# Pairing a minibinder with a β-strand of a Fur family regulator

An exposed β-strand poses a mixed chemical problem: its backbone needs hydrogen-bond partners, while greasy, aromatic and charged side chains sit close together on either face. Here the strand belongs to a Fur family transcriptional regulator from Chitinophaga. The starting binder, 82 residues long, lays its second strand along this edge and its helix over the neighbouring hydrophobic surface.

Target sequence: MARNKNTTLAEMLLSEGGLKVTPTRKAILEIILRNGYSMTNKEINCSLKNKMSRSIIYRTLQLFVERRVLCISPLCGRSLQYCIALHNSSILHFQCEKCRTITVSDAGVLIPNTIQDGNIVRQVFYRVKGLCQNCC

Starting binder: NRRKRYRFRFRFELDRPGRPPLDIEIDLVIDIDVPEGGVSVDALADFIMELIADELRQQGADSEAQMRRIREQVRRRVREVL

In silico complex, binder last:
């Protein structure tokens, strides 16, 4: 069930980006989807080093950003962090400051396309730091 | 329309019944296409509260007084940024 959900979502994201579905493209998206909808370049390469080369991963990530399948988060430090680009939703990343565990809310919050004044919301990046249930 | 990027960093101390207070930090970046008239403080603050209220309640901020105080902090910061 979870694997089928992520495979279906990866195919949908590729189609919305105007990209053919290939095993390489699916594999990269499925890893990101399975890992909280957000991963650094180093994390992606580590997860896939036995399956494809670093250059293939890099070029595919660049294509995904260009086609708006992924976006680069402005909230992270030195490493590029690639996030799933979801229209009309936000992805909440929670990080525990003590144990460093990162979790993601599965229930995306629908973002209105506009604020009351007719403004159009293009994207929201959002991270919460605090203490998880085990550390508070 | 102009593309604007607004950044907010909030730090709240949440009062939790029967537990120590919890410090929570929220980083937001919001990309908006803004027409010539701009964006109002109240509208943007309400939008931000819509984004964060559920997480704040999950972390223990479930009193109306606490949420009203947090909303006022958000409004103040939005006014400063705009």
């Amino acid at each position: 069930m979870a694997r089928n959900k992520n495979t279906t979502l990866a195919e949908m994201l590729l189609s919305e980006g105007g990209l053919k579905v290939t095993p390489t493209r699916k594999a990269i998206l499925e890893i990101i989807l399975r890992n909280g909808y957000s991963m650094t370049n180093k994390e992606i390469n580590c997860s896939l080093k036995n399956k494809m080369s670093r250059s293939i991963i890099y070029r595919t990530l660049q294509l995904f950003v260009e086609r708006r399948v992924l976006c680069i988060s402005p909230l992270c430090g030195r490493s590029l962090q690639y996030c799933i680009a979801l229209h009309n939703s936000s992805i909440l990343h929670f990080q525990c400051e003590k144990c460093r565990t990162i979790t993601v809310s599965d229930a995306g919050v629908l973002i209105p396309n506009t604020i009351q004044d007719g403004n159009i919301v293009r994207q929201v990046f959002y991270r919460v730091k605090g203490l998880c249930q085990n550390c508070c | 329309n102009r593309r604007k990027r607004y950044r907010f960093r909030f730090r709240f101390e949440l009062d939790r019944p029967g537990r120590p207070p919890l410090d929570i930090e929220i980083d937001l970046v919001i990309d908006i296409d803004v027409p010539e008239g701009g964006v109002s403080v109240d509208a943007l603050a309400d939008f931000i509260m819509e984004l964060i209220a559920d997480e704040l309640r999950q972390q223990g901020a479930d009193s109306e007084a606490q949420m009203r105080r947090i909303r006022e902090q958000v409004r103040r910061r939005v006014r400063e940024v705009l």

All structures and binding effects here are computed, not measured. Every substitution is in the binder, and each mutant is compared with the parent, the best design up to that point.

## 1. D27E

Binder D27 pairs its backbone with target R127, forms a salt bridge to it, and touches target L75. Carrying D27E, the binder forms a predicted interaction that matches the parent's. Glutamate keeps these contacts, so the site seems to accept either length of acid. The parent stays.

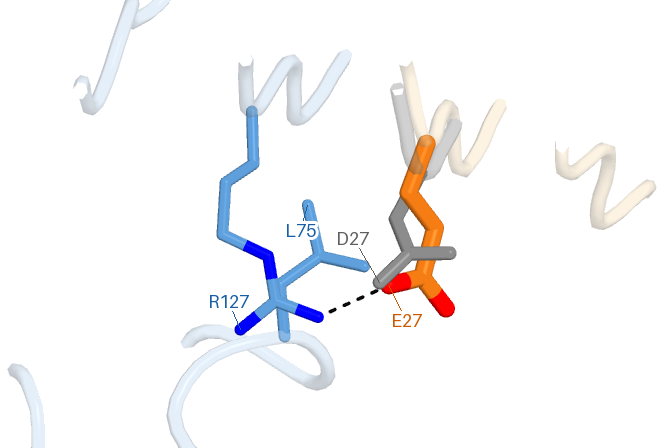
D27E beside target L75 and R127, with the old side chain gray, the new one orange and target residues blue. Dashes in these pictures mark polar contacts in a single prediction; only those that persist from model to model count as bonds in the text.

## 2. L22E

Binder L22, on the pairing strand, rests against target L131. L22E leaves the modelled binder no more or less sticky. The glutamate finds no lasting partner, suggesting that the leucine contact contributes little. The substitution is dropped.

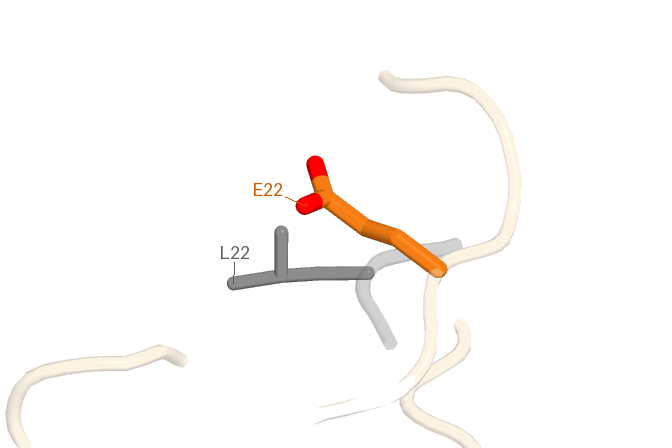
L22E, with the old binder overlaid on the new pose and no target residue near enough to draw.

## 3. S40H

Binder S40 lies in a loop without consistently touching the target. With S40H, predicted affinity holds. Histidine leans on target Q116 and hydrogen-bonds to it through the backbone, but binder I26 and I52 lose target Y126, perhaps cancelling any gain. Serine stays.

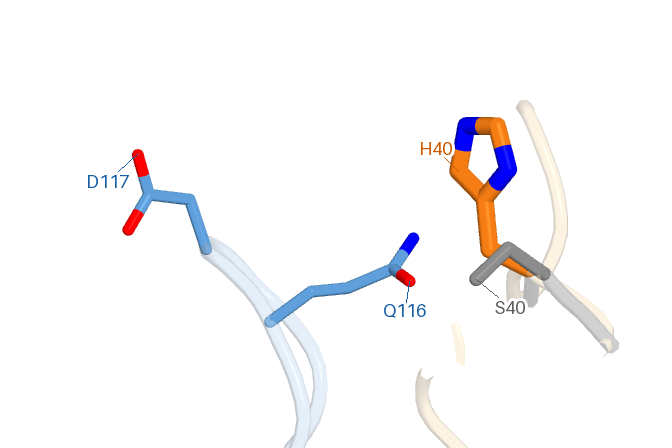
S40H near target Q116 and D117.

## 4. D33W

Binder D33 pairs its backbone with target I120 and makes a salt bridge to target R122. The D33W variant shows poorer predicted binding and is discarded. No reliable pose emerges, so new contacts cannot be read; lost charge and added bulk are both plausible causes.

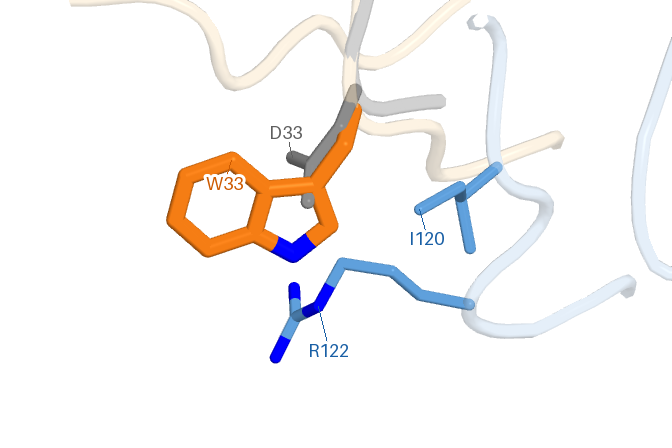
D33W with target I120 and R122.

## 5. E55Q

Binder E55, on the helix, lies against target V128. Carrying E55Q, the binder forms a stronger predicted interaction. Glutamine keeps V128 and also reaches target F94. A neutral amide probably costs less than a carboxylate to bury beside these hydrophobic groups. This mutant becomes the parent.

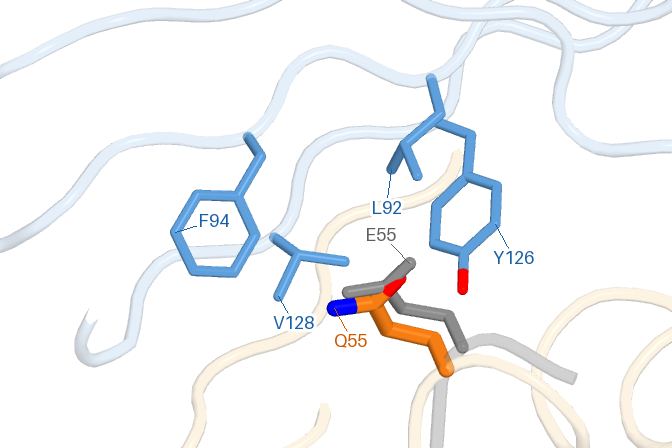
E55Q among target L92, F94, Y126 and V128.

## 6. I26D

Binder I26 starts out against the ring of target Y126. I26D renders the binder stickier in the model. Aspartate still touches the tyrosine and now hydrogen-bonds to it, while binder E25 gains a salt bridge to target K129. These polar pairings may outweigh the lost hydrophobic surface. I26D is carried forward.

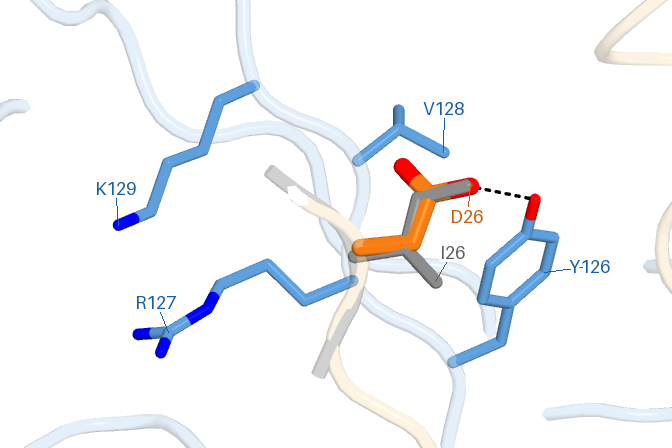
I26D beside target Y126, R127, V128 and K129.

## 7. E25R

Binder E25 lies along target K129 and pairs with its charge. With E25R, predicted affinity falls sharply. Only a backbone hydrogen bond to K129 remains, the binder shifts, and its V29 no longer packs against target F125. Replacing attraction with repulsion is the likely cause. The parent stands.

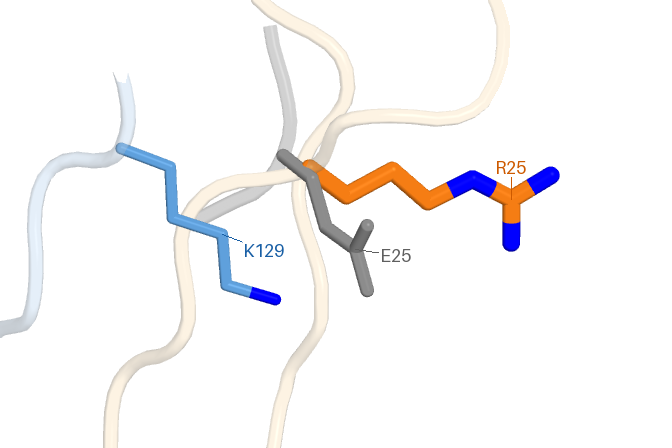
E25R next to target K129.

## 8. D33E

Binder D33 holds target I120 by the backbone and target R122 by charge. The D33E variant shows far poorer predicted binding and is rejected. Glutamate keeps those contacts, yet the pose shifts and binder E25 stops packing against target K129. Perhaps a longer acid can engage R122 only by displacing the binder. Together with D33W, this suggests that size matters here.

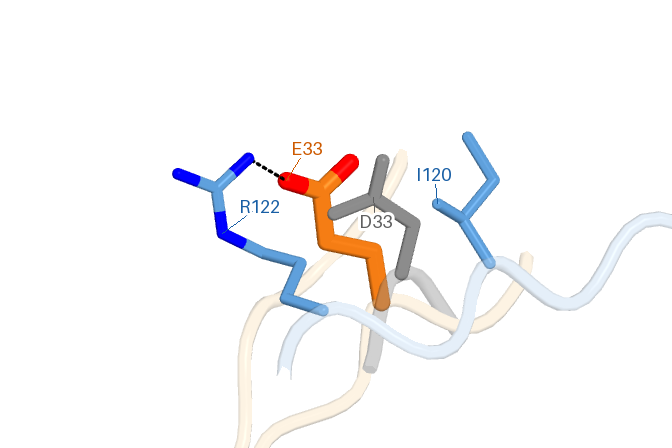
D33E with target I120 and R122.

## 9. V39Q

Binder V39, in the loop before the helix, touches target N119. Carrying V39Q, the binder's computed interaction is on a par with the parent's. Glutamine touches target I115 and hydrogen-bonds to target Q116 and N119. Such bonds may merely replace bonds to water. The parent is unchanged.

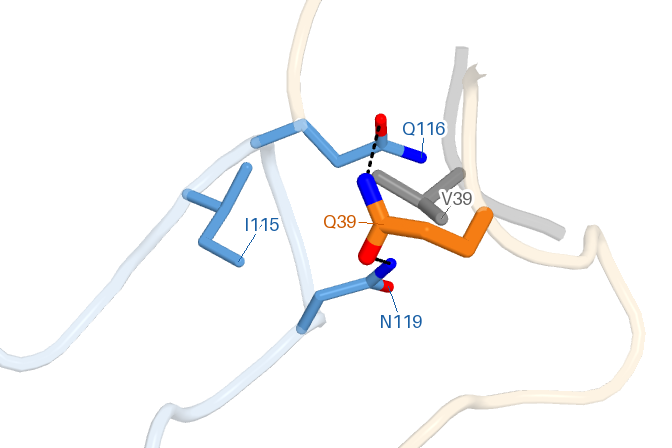
V39Q near target I115, Q116 and N119.

## 10. L28V

Binder L28 sits against target Y126. L28V makes the binder neither more nor less sticky in the prediction. Valine preserves the contact, and binder L51 now packs on Y126 too, so the smaller side chain appears sufficient. The parent is retained.

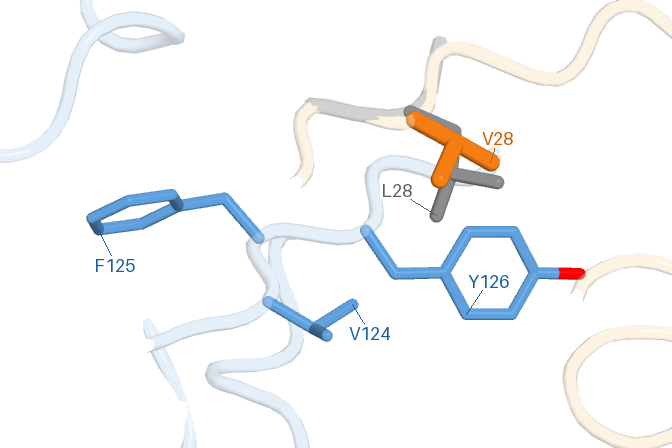
L28V beside target V124, F125 and Y126.

## 11. E25R+V29T+L51K

Binder E25 pairs with target K129, binder V29 covers target P74, L75 and F125, and binder L51 touches target I111 and V124. With E25R+V29T+L51K, predicted affinity plunges, and the model cannot place the binder with confidence. Threonine and lysine bring polarity to hydrophobic patches, but E25R is very damaging even alone, so their share is unknown. None is kept.

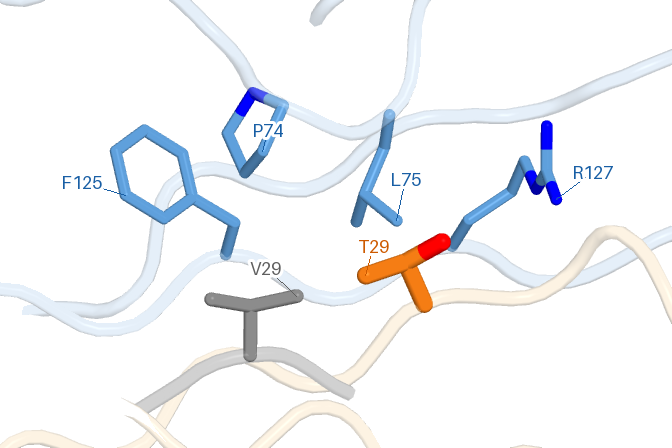
V29T near target P74, L75, F125 and R127, with the variant overlaid on the earlier design's pose.

## 12. I52V

Binder I52, on the helix, contacts target Y126. The I52V variant shows unchanged predicted binding. Valine only grazes the tyrosine, while binder Q55 gains a hydrogen bond to it, possibly compensating. Isoleucine stays.

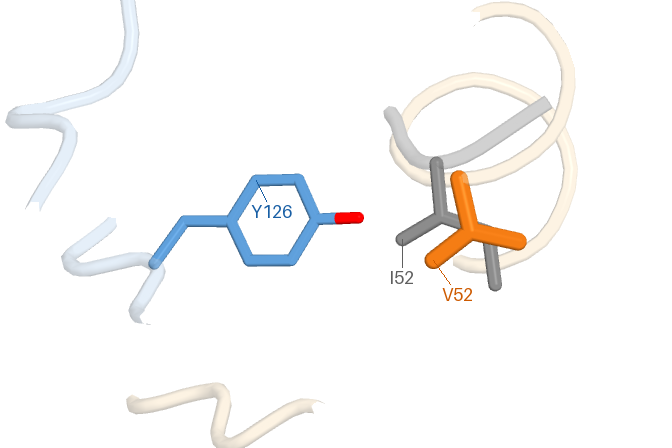
I52V beside target Y126.

## 13. D27E+L28V+V39Q

Binder D27, L28 and V39 contact target R127, Y126 and N119, respectively. Carrying D27E+L28V+V39Q, the binder forms a stronger predicted interaction than the parent. Binder E27 keeps the salt bridge and reaches target L75, binder V28 and L51 both pack against Y126, and binder Q39 hydrogen-bonds to target Q116 and N119. Each substitution is neutral alone (D27E on an earlier parent), so small benefits may be adding up, with no single one earning the credit. All three enter the parent.

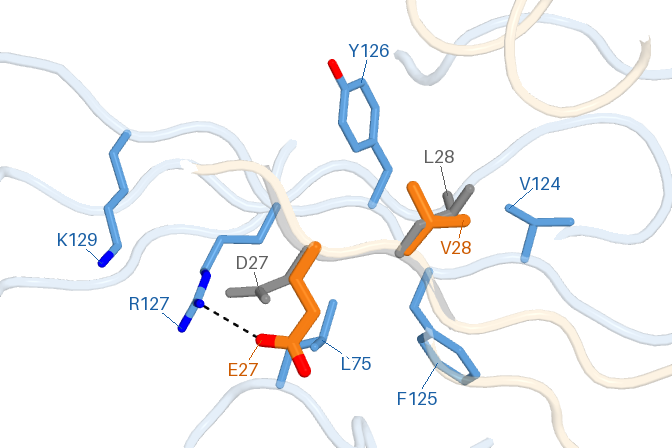
D27E and L28V along target L75, V124, F125, Y126, R127 and K129.

## 14. I30M

Binder I30 rests on target V124. I30M renders the modelled binder much less sticky. Methionine still touches V124, but binder I32 loses target I115, and binder G38 and Q39 lose their hydrogen bonds to target Q116. A long, flexible side chain may support the surrounding packing less well than a β-branched one. The mutant is set aside.

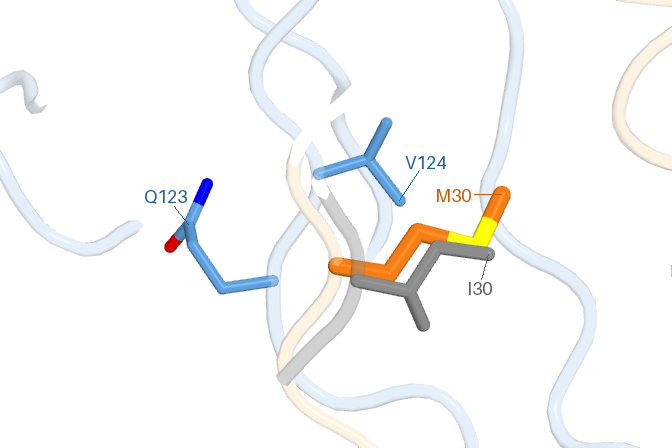
I30M near target Q123 and V124.

## 15. F47Y

Binder F47 reaches from the helix into a patch formed by target I111, P112, I115, V121 and V124. With F47Y, expected affinity holds. The ring keeps this packing and tyrosine adds a hydrogen bond to the P112 backbone, but binder I32 loses target N119 and V121, which may offset it. Phenylalanine stays.

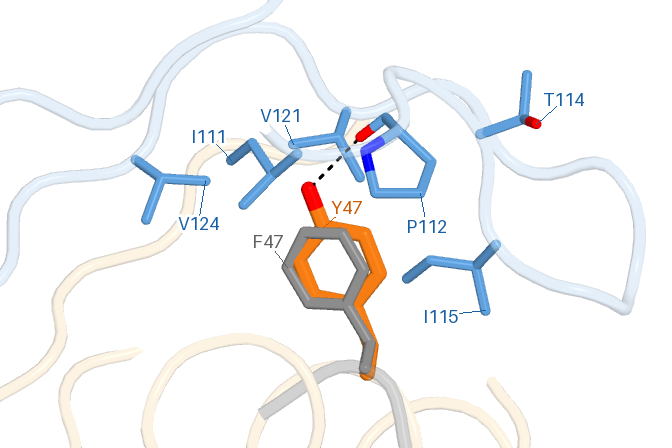
F47Y among target I111, P112, T114, I115, V121 and V124.

## 16. P35G

Binder P35, just past the pairing strand, touches target G118 and N119. The P35G variant shows better predicted binding. Glycine trades that packing for a backbone hydrogen bond to N119. Unlike proline, it has an amide hydrogen and wide conformational freedom, either of which could help the loop fit. It joins the parent.

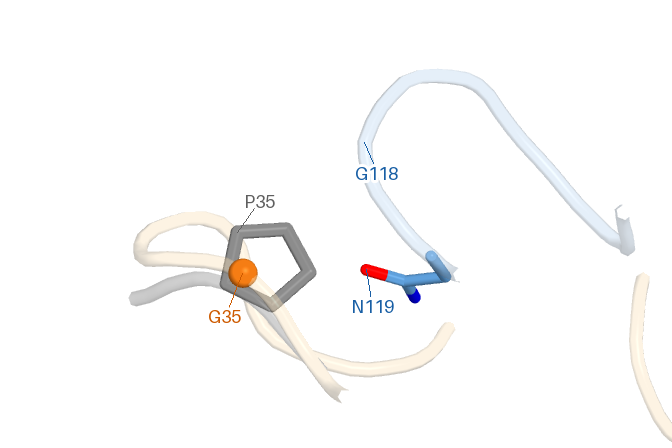
P35G beside target G118 and N119.

## 17. F47S

Binder F47 covers the hydrophobic patch around target I111, I115 and V121. Carrying F47S, the binder forms a far weaker predicted interaction. Serine makes no lasting contact, binder I32 loses I115, and binder G38 and Q39 let go of target Q116. Since tyrosine is tolerated, the missing ring is the probable cause. The parent stands.

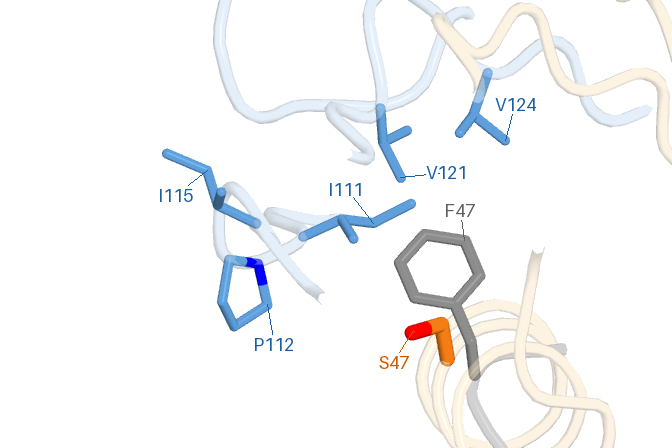
F47S facing target I111, P112, I115, V121 and V124.

## 18. D31V+Q39I+S40P

Binder D31 pairs its backbone with target R122 and Q123, binder Q39 hydrogen-bonds to target Q116 and N119, and binder S40 makes a backbone bond to Q116. D31V+Q39I+S40P renders the binder far less sticky in the model. Valine preserves the strand pairing, but isoleucine only packs against N119, and proline against target Q116 and D117. Lost loop hydrogen bonds are a plausible cause, though no substitution is tested separately. None is kept.

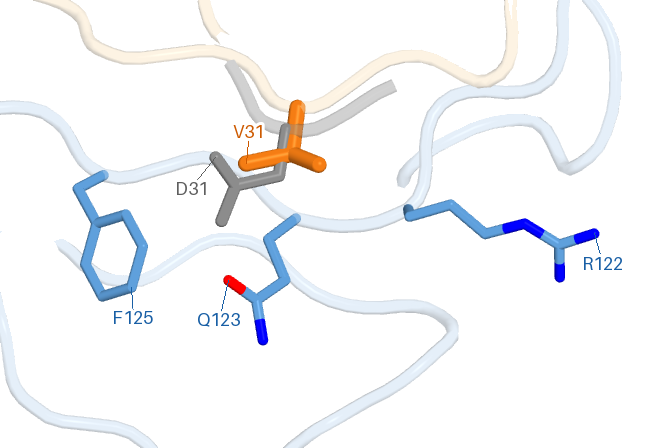
D31V beside target R122, Q123 and F125.

## The final design

The best design is mutant 16, carrying I26D+D27E+L28V+P35G+V39Q+E55Q. Its interface is confidently modelled, and it is predicted to bind far better than the starting binder.

Final binder: NRRKRYRFRFRFELDRPGRPPLDIEDEVVIDIDVGEGGQSVDALADFIMELIADQLRQQGADSEAQMRRIREQVRRRVREVL

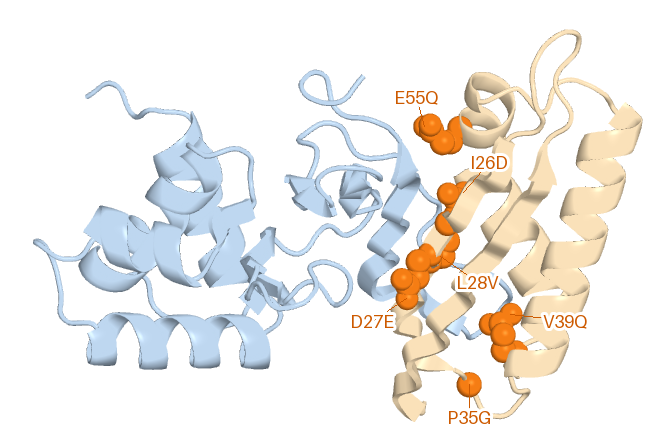
The final complex, with the target pale blue, the binder pale orange and side chains that differ from the start as orange spheres.

## What this target wants

The predictions favor a binder strand paired along target I120 to K129, with acids facing the basic side chains: glutamate at binder position 25 for target K129, either acid at 27 for target R127, and aspartate specifically at 33 for target R122. Aspartate at binder 26 offers target Y126 a hydrogen bond.

For the hydrophobic surface, they favor an aromatic ring at binder 47, isoleucine at 30, and neutral glutamine over glutamate at 55. Binder V29 and L51 also cover greasy patches, though neither is tested alone. In the binder loop, glycine at 35 and hydrogen bonds to target Q116 and N119 suit the model, with Q39 helping, if at all, only in combination.

The changes to avoid, by these predictions, are arginine at binder 25, larger residues at 33, methionine at 30, a small polar residue at 47, and D31V+Q39I+S40P together.